Redesigning a minibinder against a Dorea DUF3846 domain-containing protein

The target is a DUF3846 domain-containing protein from Dorea, with this sequence: MKTLKITTNNEILIVDVDLNDYKSIKKELGGYAESVLTGVMHEYFKTSVLMLVDEEGLIKNLPINVVASHFYGYQIHGQVIAGDVIFAISLGENMTGFGERDSEQWMDKMLRDFPVLRRSRSNDSK

The starting minibinder has this sequence: SEERRESLLRSIRDITEKIESLTEELKEMEERGDDSEEAKEDREDIKHFAKSLKRVKKALEELEAQ

In silico complex, binder last:
Amino acid sequence: MKTLKITTNNEILIVDVDLNDYKSIKKELGGYAESVLTGVMHEYFKTSVLMLVDEEGLIKNLPINVVASHFYGYQIHGQVIAGDVIFAISLGENMTGFGERDSEQWMDKMLRDFPVLRRSRSNDSK
Amino acid sequence: SEERRESLLRSIRDITEKIESLTEELKEMEERGDDSEEAKEDREDIKHFAKSLKRVKKALEELEAQ
Repeated sequence: MKTLKITTNNEILIVDVDLNDYKSIKKELGGYAESVLTGVMHEYFKTSVLMLVDEEGLIKNLPINVVASHFYGYQIHGQVIAGDVIFAISLGENMTGFGERDSEQWMDKMLRDFPVLRRSRSNDSK
Repeated sequence: SEERRESLLRSIRDITEKIESLTEELKEMEERGDDSEEAKEDREDIKHFAKSLKRVKKALEELEAQ
């Protein structure tokens, strides 16, 4: 399933991940994932979008992800996200991706909204 | 608090389902004699999720003790 990834190098790209298989998510992130849903994300996406993050990113001393930290709510509580992140849509007990078309639309919007971001080549990001 | 309680219960369910799926996968590997790197990863994943389950259950106990 196609969806969006943002790396700690501020690259945004479309990735193909099986969002119903934790092993596929773990491979893409490099660690065990936890899901994050915040008011900042709800305001931005207007729907049930989750951010999947490495649950041990801070313990592993992964680089800070500036855009992910914004979606987490850094401007409110001062806490950060470390590591790459993937976006998903919550379907109750399951998750899905944006799909290729909606991933491109969100990527274009995020590139405008977050000038720090750069479009990546497809990917071997890790 | 009720929102946090529901989130913790959902996490318990999700983690338990992952452990059950891994346990079944590992049982099938062992029945066919598969002692691969994949089997080792599944055992490590089960250990990890067991620790996570302990933490979430403890957080729920602490919430309910308030």

Every structure and every effect on binding described here is computed, not measured in an experiment.

The first variant makes three swaps in the binder's second helix: aspartate 42 to glutamine, aspartate 45 to phenylalanine and phenylalanine 49 to tryptophan. The predicted effect on affinity is detrimental. The swaps remove negative charge and add aromatic bulk, but neither design can be placed reliably on the target, so contacts cannot explain the loss. The starting design remains the current lead.

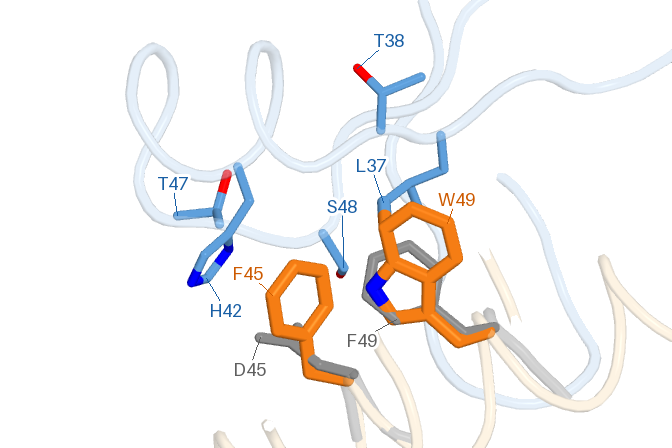
Aspartate 45 to phenylalanine and phenylalanine 49 to tryptophan, with the old binder laid onto the new pose, old side chains gray, new ones orange, and target Leu37, Thr38, His42, Thr47 and Ser48 blue. Each close-up shows one of several predicted models, with close polar atoms joined by dashes; the description keeps to bonds found in a majority of the models.

Also in the second helix, we swap glutamate 38 to arginine, glutamate 44 to lysine and histidine 48 to phenylalanine. Following these swaps, the complex is predicted to be less stable. Two charge reversals accompany the loss of a polar ring, and with the pose uncertain, none can be singled out.

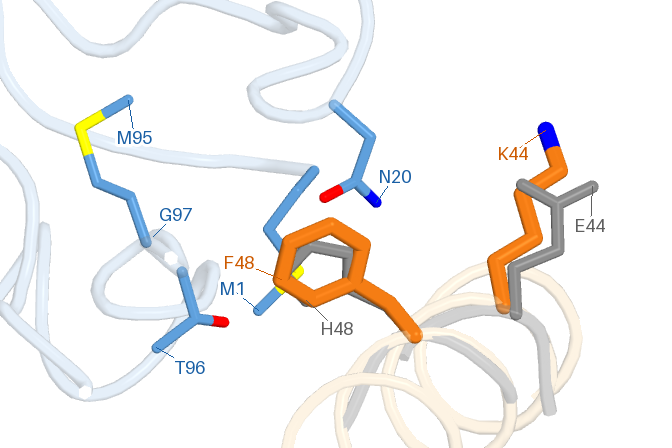
Histidine 48 to phenylalanine and glutamate 44 to lysine, overlaid in the new pose, with target Met1, Asn20 and Met95.

In the first helix, the arginine 10 to glutamate variant looks, in the model, like neither a better nor a worse binder than the current lead. Reversing this charge leaves the binding mode unresolved, and the swap is not kept.

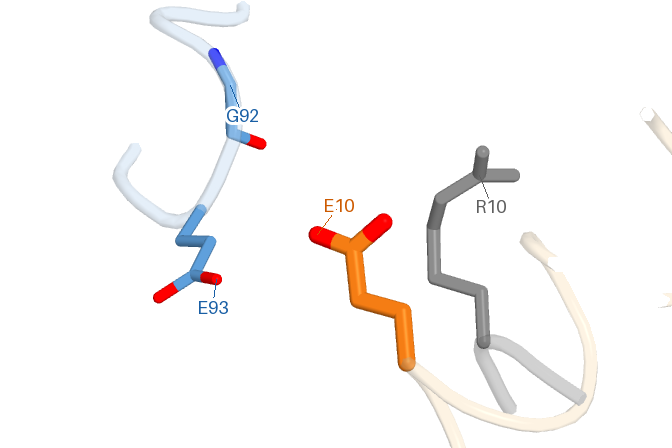
Arginine 10 to glutamate, with target Gly92 and Glu93.

Binding is next evaluated for aspartate 45 to alanine, which hurts predicted binding. Cutting the side chain back to a methyl group removes a carboxylate. That group may be useful, though no dependable structure identifies a partner for it.

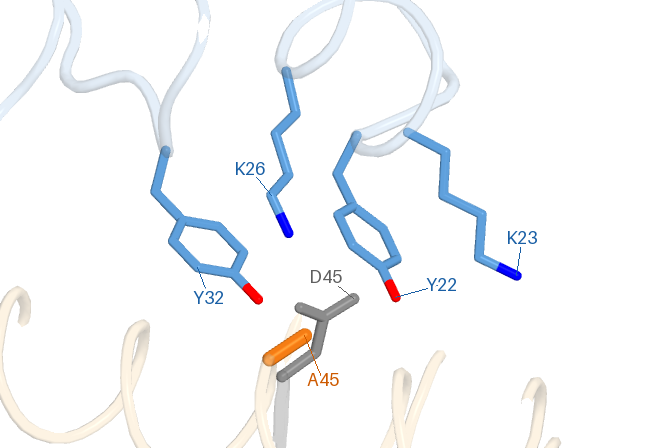
Aspartate 45 to alanine, with target Tyr22, Lys23, Lys26 and Tyr32.

With aspartate 42 to glutamate, glutamate 44 to glutamine and histidine 48 to proline, modelled engagement of the target wanes. Proline lacks a backbone amide hydrogen and could disrupt the second helix, but it is not tested alone, and there are no trustworthy contacts to consult.

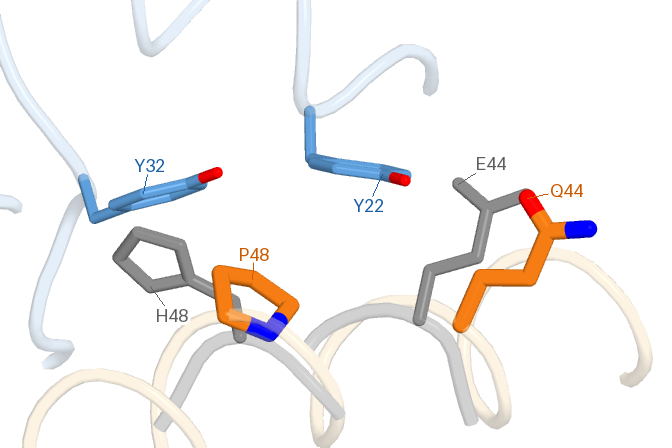
Histidine 48 to proline and glutamate 44 to glutamine, overlaid in the new pose, with target Tyr22 and Tyr32.

The leucine 22 to glutamate variant is predicted to bind less strongly than the current lead. A hydrophobic side chain in the first helix becomes charged. This might disturb packing within the binder or against the target, and the uncertain placement cannot tell us which.

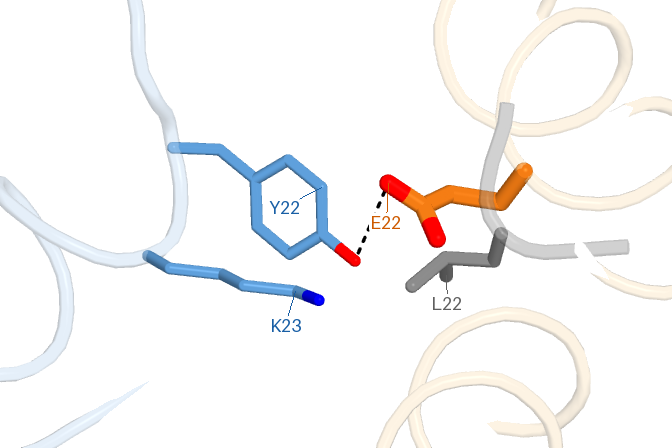
Binder leucine 22 to glutamate, with target Tyr22 and Lys23.

For leucine 22 to arginine, glutamate 44 to asparagine and aspartate 45 to glutamate together, the expected effect on affinity is detrimental. Both helices change and the binder finds no definite site, so the cause stays open.

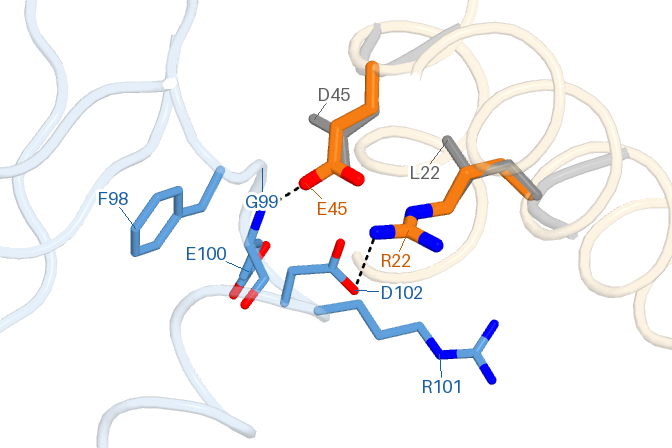
Aspartate 45 to glutamate and leucine 22 to arginine, overlaid in the new pose, with target Phe98 through Asp102.

Following leucine 22 to arginine alone, the computed complex is less stable. The pose is still unreliable, but since either charge is unfavorable here, we can infer that the hydrophobic character of binder Leu22 matters.

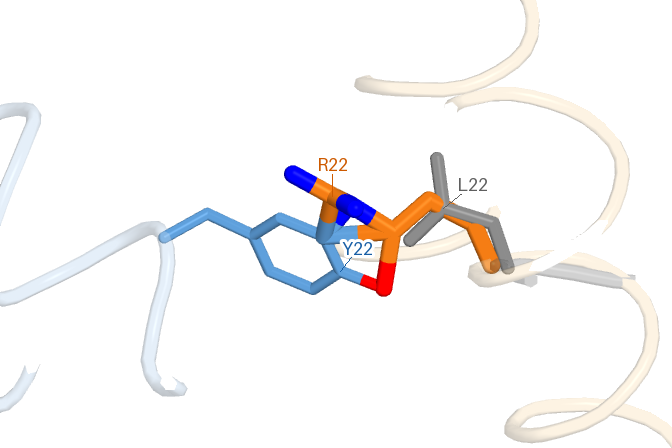
Binder leucine 22 to arginine, overlaid in the new pose, with target Tyr22.

The variant combining arginine 13 to alanine, leucine 22 to phenylalanine and aspartate 45 to glutamate looks like a worse binder than the current lead in the prediction. Position 22 stays hydrophobic but grows, position 13 loses its charge, and the acid at 45 lengthens. No credible interface helps separate these effects.

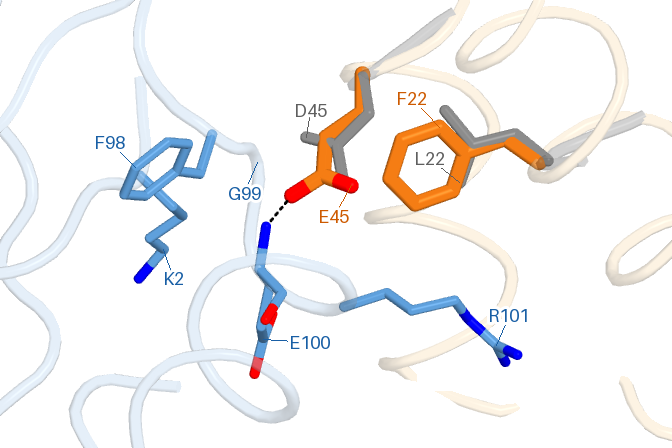
Aspartate 45 to glutamate and leucine 22 to phenylalanine, overlaid in the new pose, with target Lys2 and Phe98 through Arg101.

We evaluate arginine 13 to lysine, histidine 48 to threonine and arginine 55 to methionine, which together hurt computed binding. The first swap conserves charge, while the others remove a ring and a charge from the second helix. The placement is too doubtful to supply a reason.

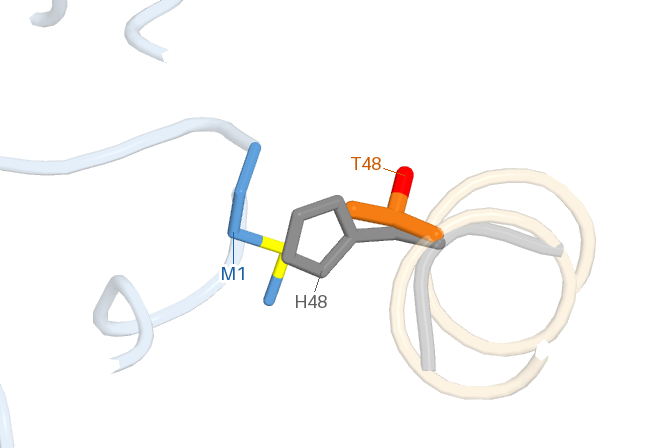
Histidine 48 to threonine, overlaid in the new pose, with target Met1.

With serine 7 to aspartate, early in the first helix, predicted engagement of the target intensifies. The binder now has an interpretable pose, yet its Asp7 makes no consistent contact with the target, so direct contacts do not explain the gain. This variant becomes the current lead.

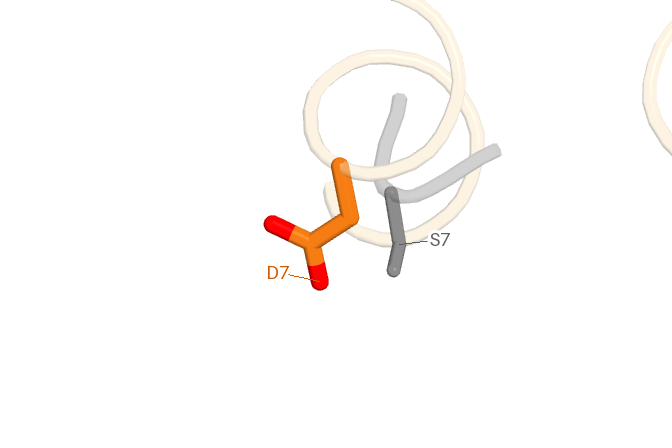
Serine 7 to aspartate, with no target residue near enough to draw.

The next variant swaps arginine 10 to glutamate, aspartate 14 to valine and lysine 18 to tryptophan, along one face of the first helix. It is predicted to bind far more strongly than the current lead. Binder Arg10 had no stable partner, whereas Glu10 lies against target Leu37 and Leu50 and hydrogen bonds to Ser90. Binder Asp14 sat near the similarly charged target Glu93, while Val14 rests on target Ser35. Binder Lys18 leaned on target Tyr22, and the larger Trp18 reaches Ile25, Ala33 and Met95 as well.

The pose also shifts. Binder Asp7 gains a hydrogen bond to the backbone of target Leu37, binder Glu41 replaces Glu25 in a salt bridge with target Lys23, and binder Asp45 leaves target Tyr22. Relieving repulsion and burying nonpolar surface plausibly both help, but the credit belongs to the set, and all three swaps are carried forward.

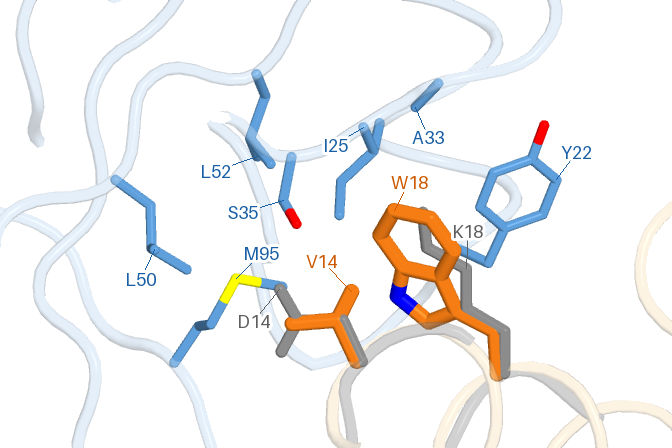
Lysine 18 to tryptophan and aspartate 14 to valine, overlaid in the new pose, with target Tyr22, Ile25, Ala33, Ser35 and Met95.

For valine 14 to serine, the predicted effect on affinity is strongly detrimental. Valine fits against target Ser35, while the smaller, polar serine only grazes Ser35 and Met95. Binder Arg13 gains contact with target Gly92, and the salt bridge to target Lys23 passes from binder Glu41 back to Glu25. Serine is also uncharged, so valine apparently offers more than freedom from repulsion, probably through its nonpolar bulk. Val14 stays.

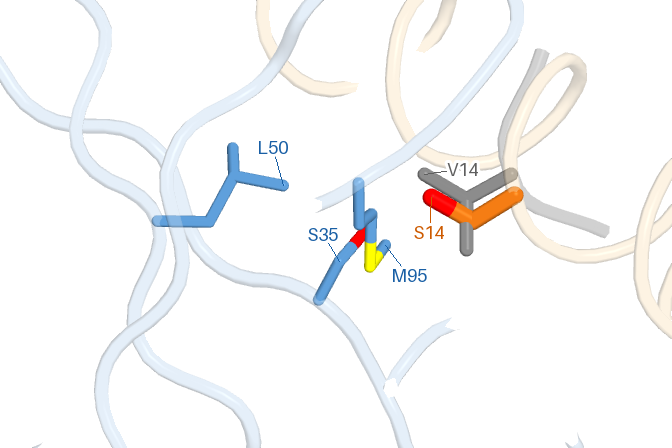
Valine 14 to serine, with target Ser35, Leu50 and Met95.

Following histidine 48 to leucine, the modelled complex is far less stable. In the current lead, binder His48 rests against target Tyr32 and hydrogen bonds to target Glu55. Leucine cannot form that bond, and the variant no longer docks in a well-defined way. A ring that can both pack and hydrogen bond seems important here, and His48 is retained.

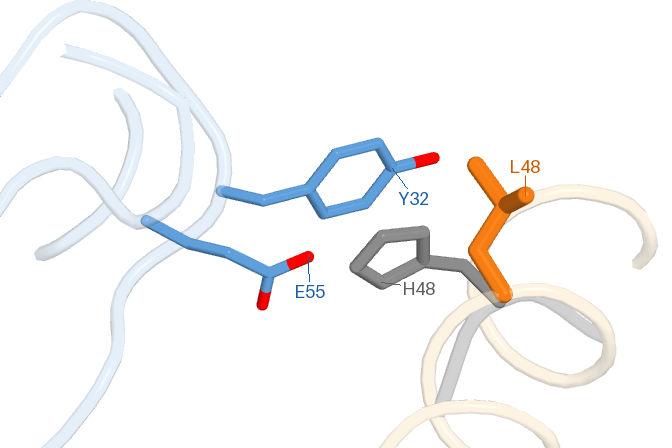
Histidine 48 to leucine, with the variant laid onto the earlier pose beside target Tyr32 and Glu55.

The glutamate 3 to methionine variant looks like a better binder than the current lead in the model. Near the start of the first helix, Glu3 only brushed target Leu37 and Gly39, whereas Met3 settles against Leu37, Thr38, Gly39 and His42. Binder Glu10 loses its contact with target Leu37, and binder Glu41 its salt bridge with target Lys23, but the flexible nonpolar chain seems to more than compensate. Met3 is carried forward.

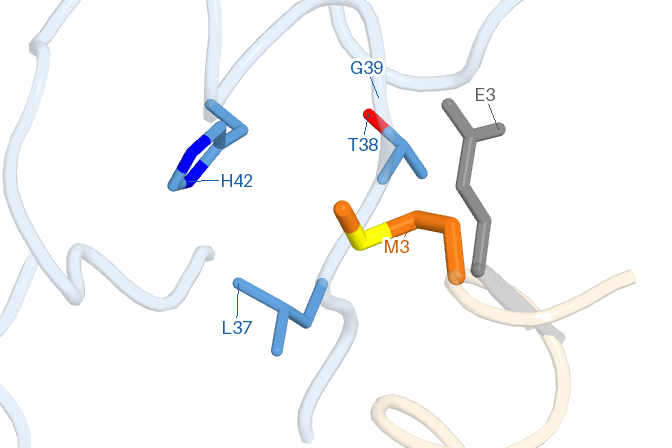
Glutamate 3 to methionine, with target Leu37, Thr38, Gly39 and His42.

Binding is evaluated for serine 21 to threonine, methionine 29 to tyrosine and phenylalanine 49 to methionine, which together hurt predicted binding. In the first helix, Thr21 skims target Asn20 just as serine did, and Tyr29 loses methionine's faint contact with target Lys23. In the second, Met49 still meets target Tyr22. Binder Glu41 gains a salt bridge with target Lys26, and binder Asp45 a contact with target Tyr22, so the contacts explain the loss poorly. Giving up the ring at 49 may contribute, but that swap is not isolated. The current lead stands.

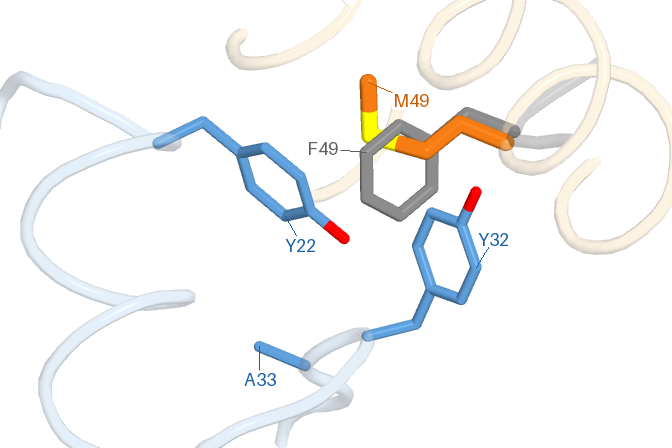
Phenylalanine 49 to methionine, with target Tyr22, Tyr32 and Ala33.

With arginine 13 to lysine, glutamate 17 to isoleucine and glutamate 44 to lysine, computed engagement of the target intensifies. Binder Arg13 hardly reached target Gly92, while Lys13 hydrogen bonds to that residue's backbone and to target Ser90. Binder Glu17 lightly touched target Glu93 and Asn94, while Ile17 packs against target Asn20, Asn94 and Met95. Binder position 44 only grazes target Tyr32, whichever its charge.

Elsewhere, binder Glu6 gains a hydrogen bond to target Ser48, binder Trp18 one to the backbone of target Leu19, and binder Glu41 a salt bridge with target Lys26. Binder Arg55 loses its salt bridge with target Glu55. The contacts suggest a closer fit along the first helix, though no single swap can claim the gain. All three are kept.

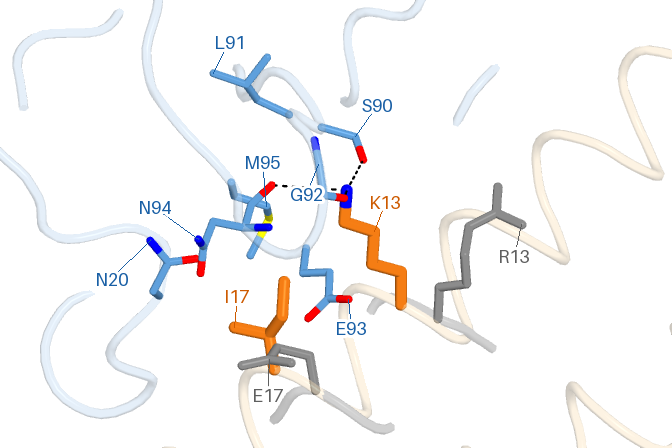
Arginine 13 to lysine and glutamate 17 to isoleucine, with target Asn20 and Ser90 through Met95.

The variant with isoleucine 17 to alanine, leucine 22 to methionine and glutamate 25 to leucine is expected to bind far less strongly than the current lead. Binder Ala17 gives up isoleucine's packing and merely brushes target Glu93. Binder Met22 meets target Tyr22 as leucine did. Binder Leu25 escapes the like charge of target Asp21 but forfeits the salt bridge with target Lys23. The hydrogen bonds from binder Glu6, Lys13 and Trp18 to target Ser48, Ser90 and Leu19, respectively, also disappear. The first helix probably sits more loosely, though the blame cannot be divided, and the swaps are dropped.

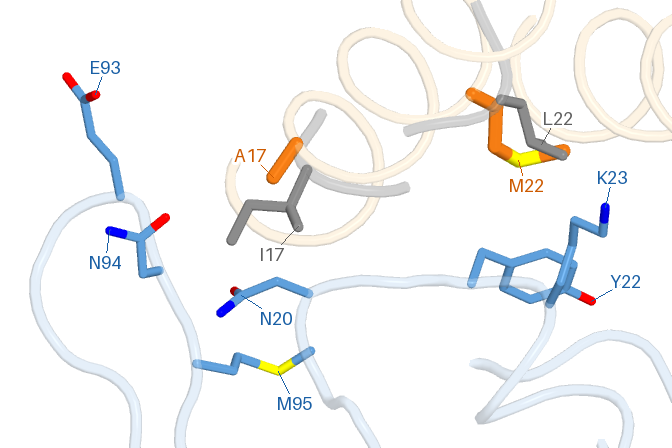
Isoleucine 17 to alanine and leucine 22 to methionine, with target Asn20, Tyr22, Lys23 and Glu93 through Met95.

The best design overall carries Met3, Asp7, Glu10, Lys13, Val14, Ile17, Trp18 and Lys44. It has a confidently modelled interface and is predicted to bind far better than the starting design.

Its sequence is: SEMRREDLLESIKVITIWIESLTEELKEMEERGDDSEEAKEDRKDIKHFAKSLKRVKKALEELEAQ

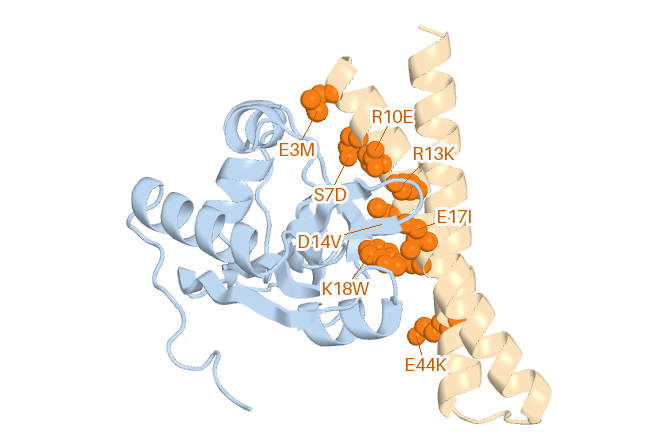
The whole final complex, with the target pale blue, the binder pale orange and the side chains that differ from the start as orange spheres.

Against this target, the predictions favor a nonpolar stripe along the binder's first helix. Methionine at 3 covers target Leu37 and His42, valine at 14 meets target Ser35 and Met95, isoleucine at 17 lies against target Asn20, Asn94 and Met95, and tryptophan at 18 fills the target patch of Tyr22, Ile25, Ala33, Leu52 and Met95. Single swaps support Met3 and Val14, while Ile17 and Trp18 are supported only in combinations. Beside the stripe, the favored design has hydrogen-bonding side chains: acids at 6, 7 and 10 and lysine at 13, which among them reach target Ser48, Ser90 and the backbone of Leu37 and Gly92.

The predictions also favor keeping binder His48 against target Tyr32 and Glu55, hydrophobic binder Leu22 and Phe49 against target Tyr22, and acids at binder positions 25, 38, 41, 42 and 45 facing target Lys23 and Lys26, although most of these were never changed alone. They argue against a small polar residue at 14, either charge at 22, trimming away the aspartate at 45, and trading the histidine at 48 for a purely hydrophobic side chain.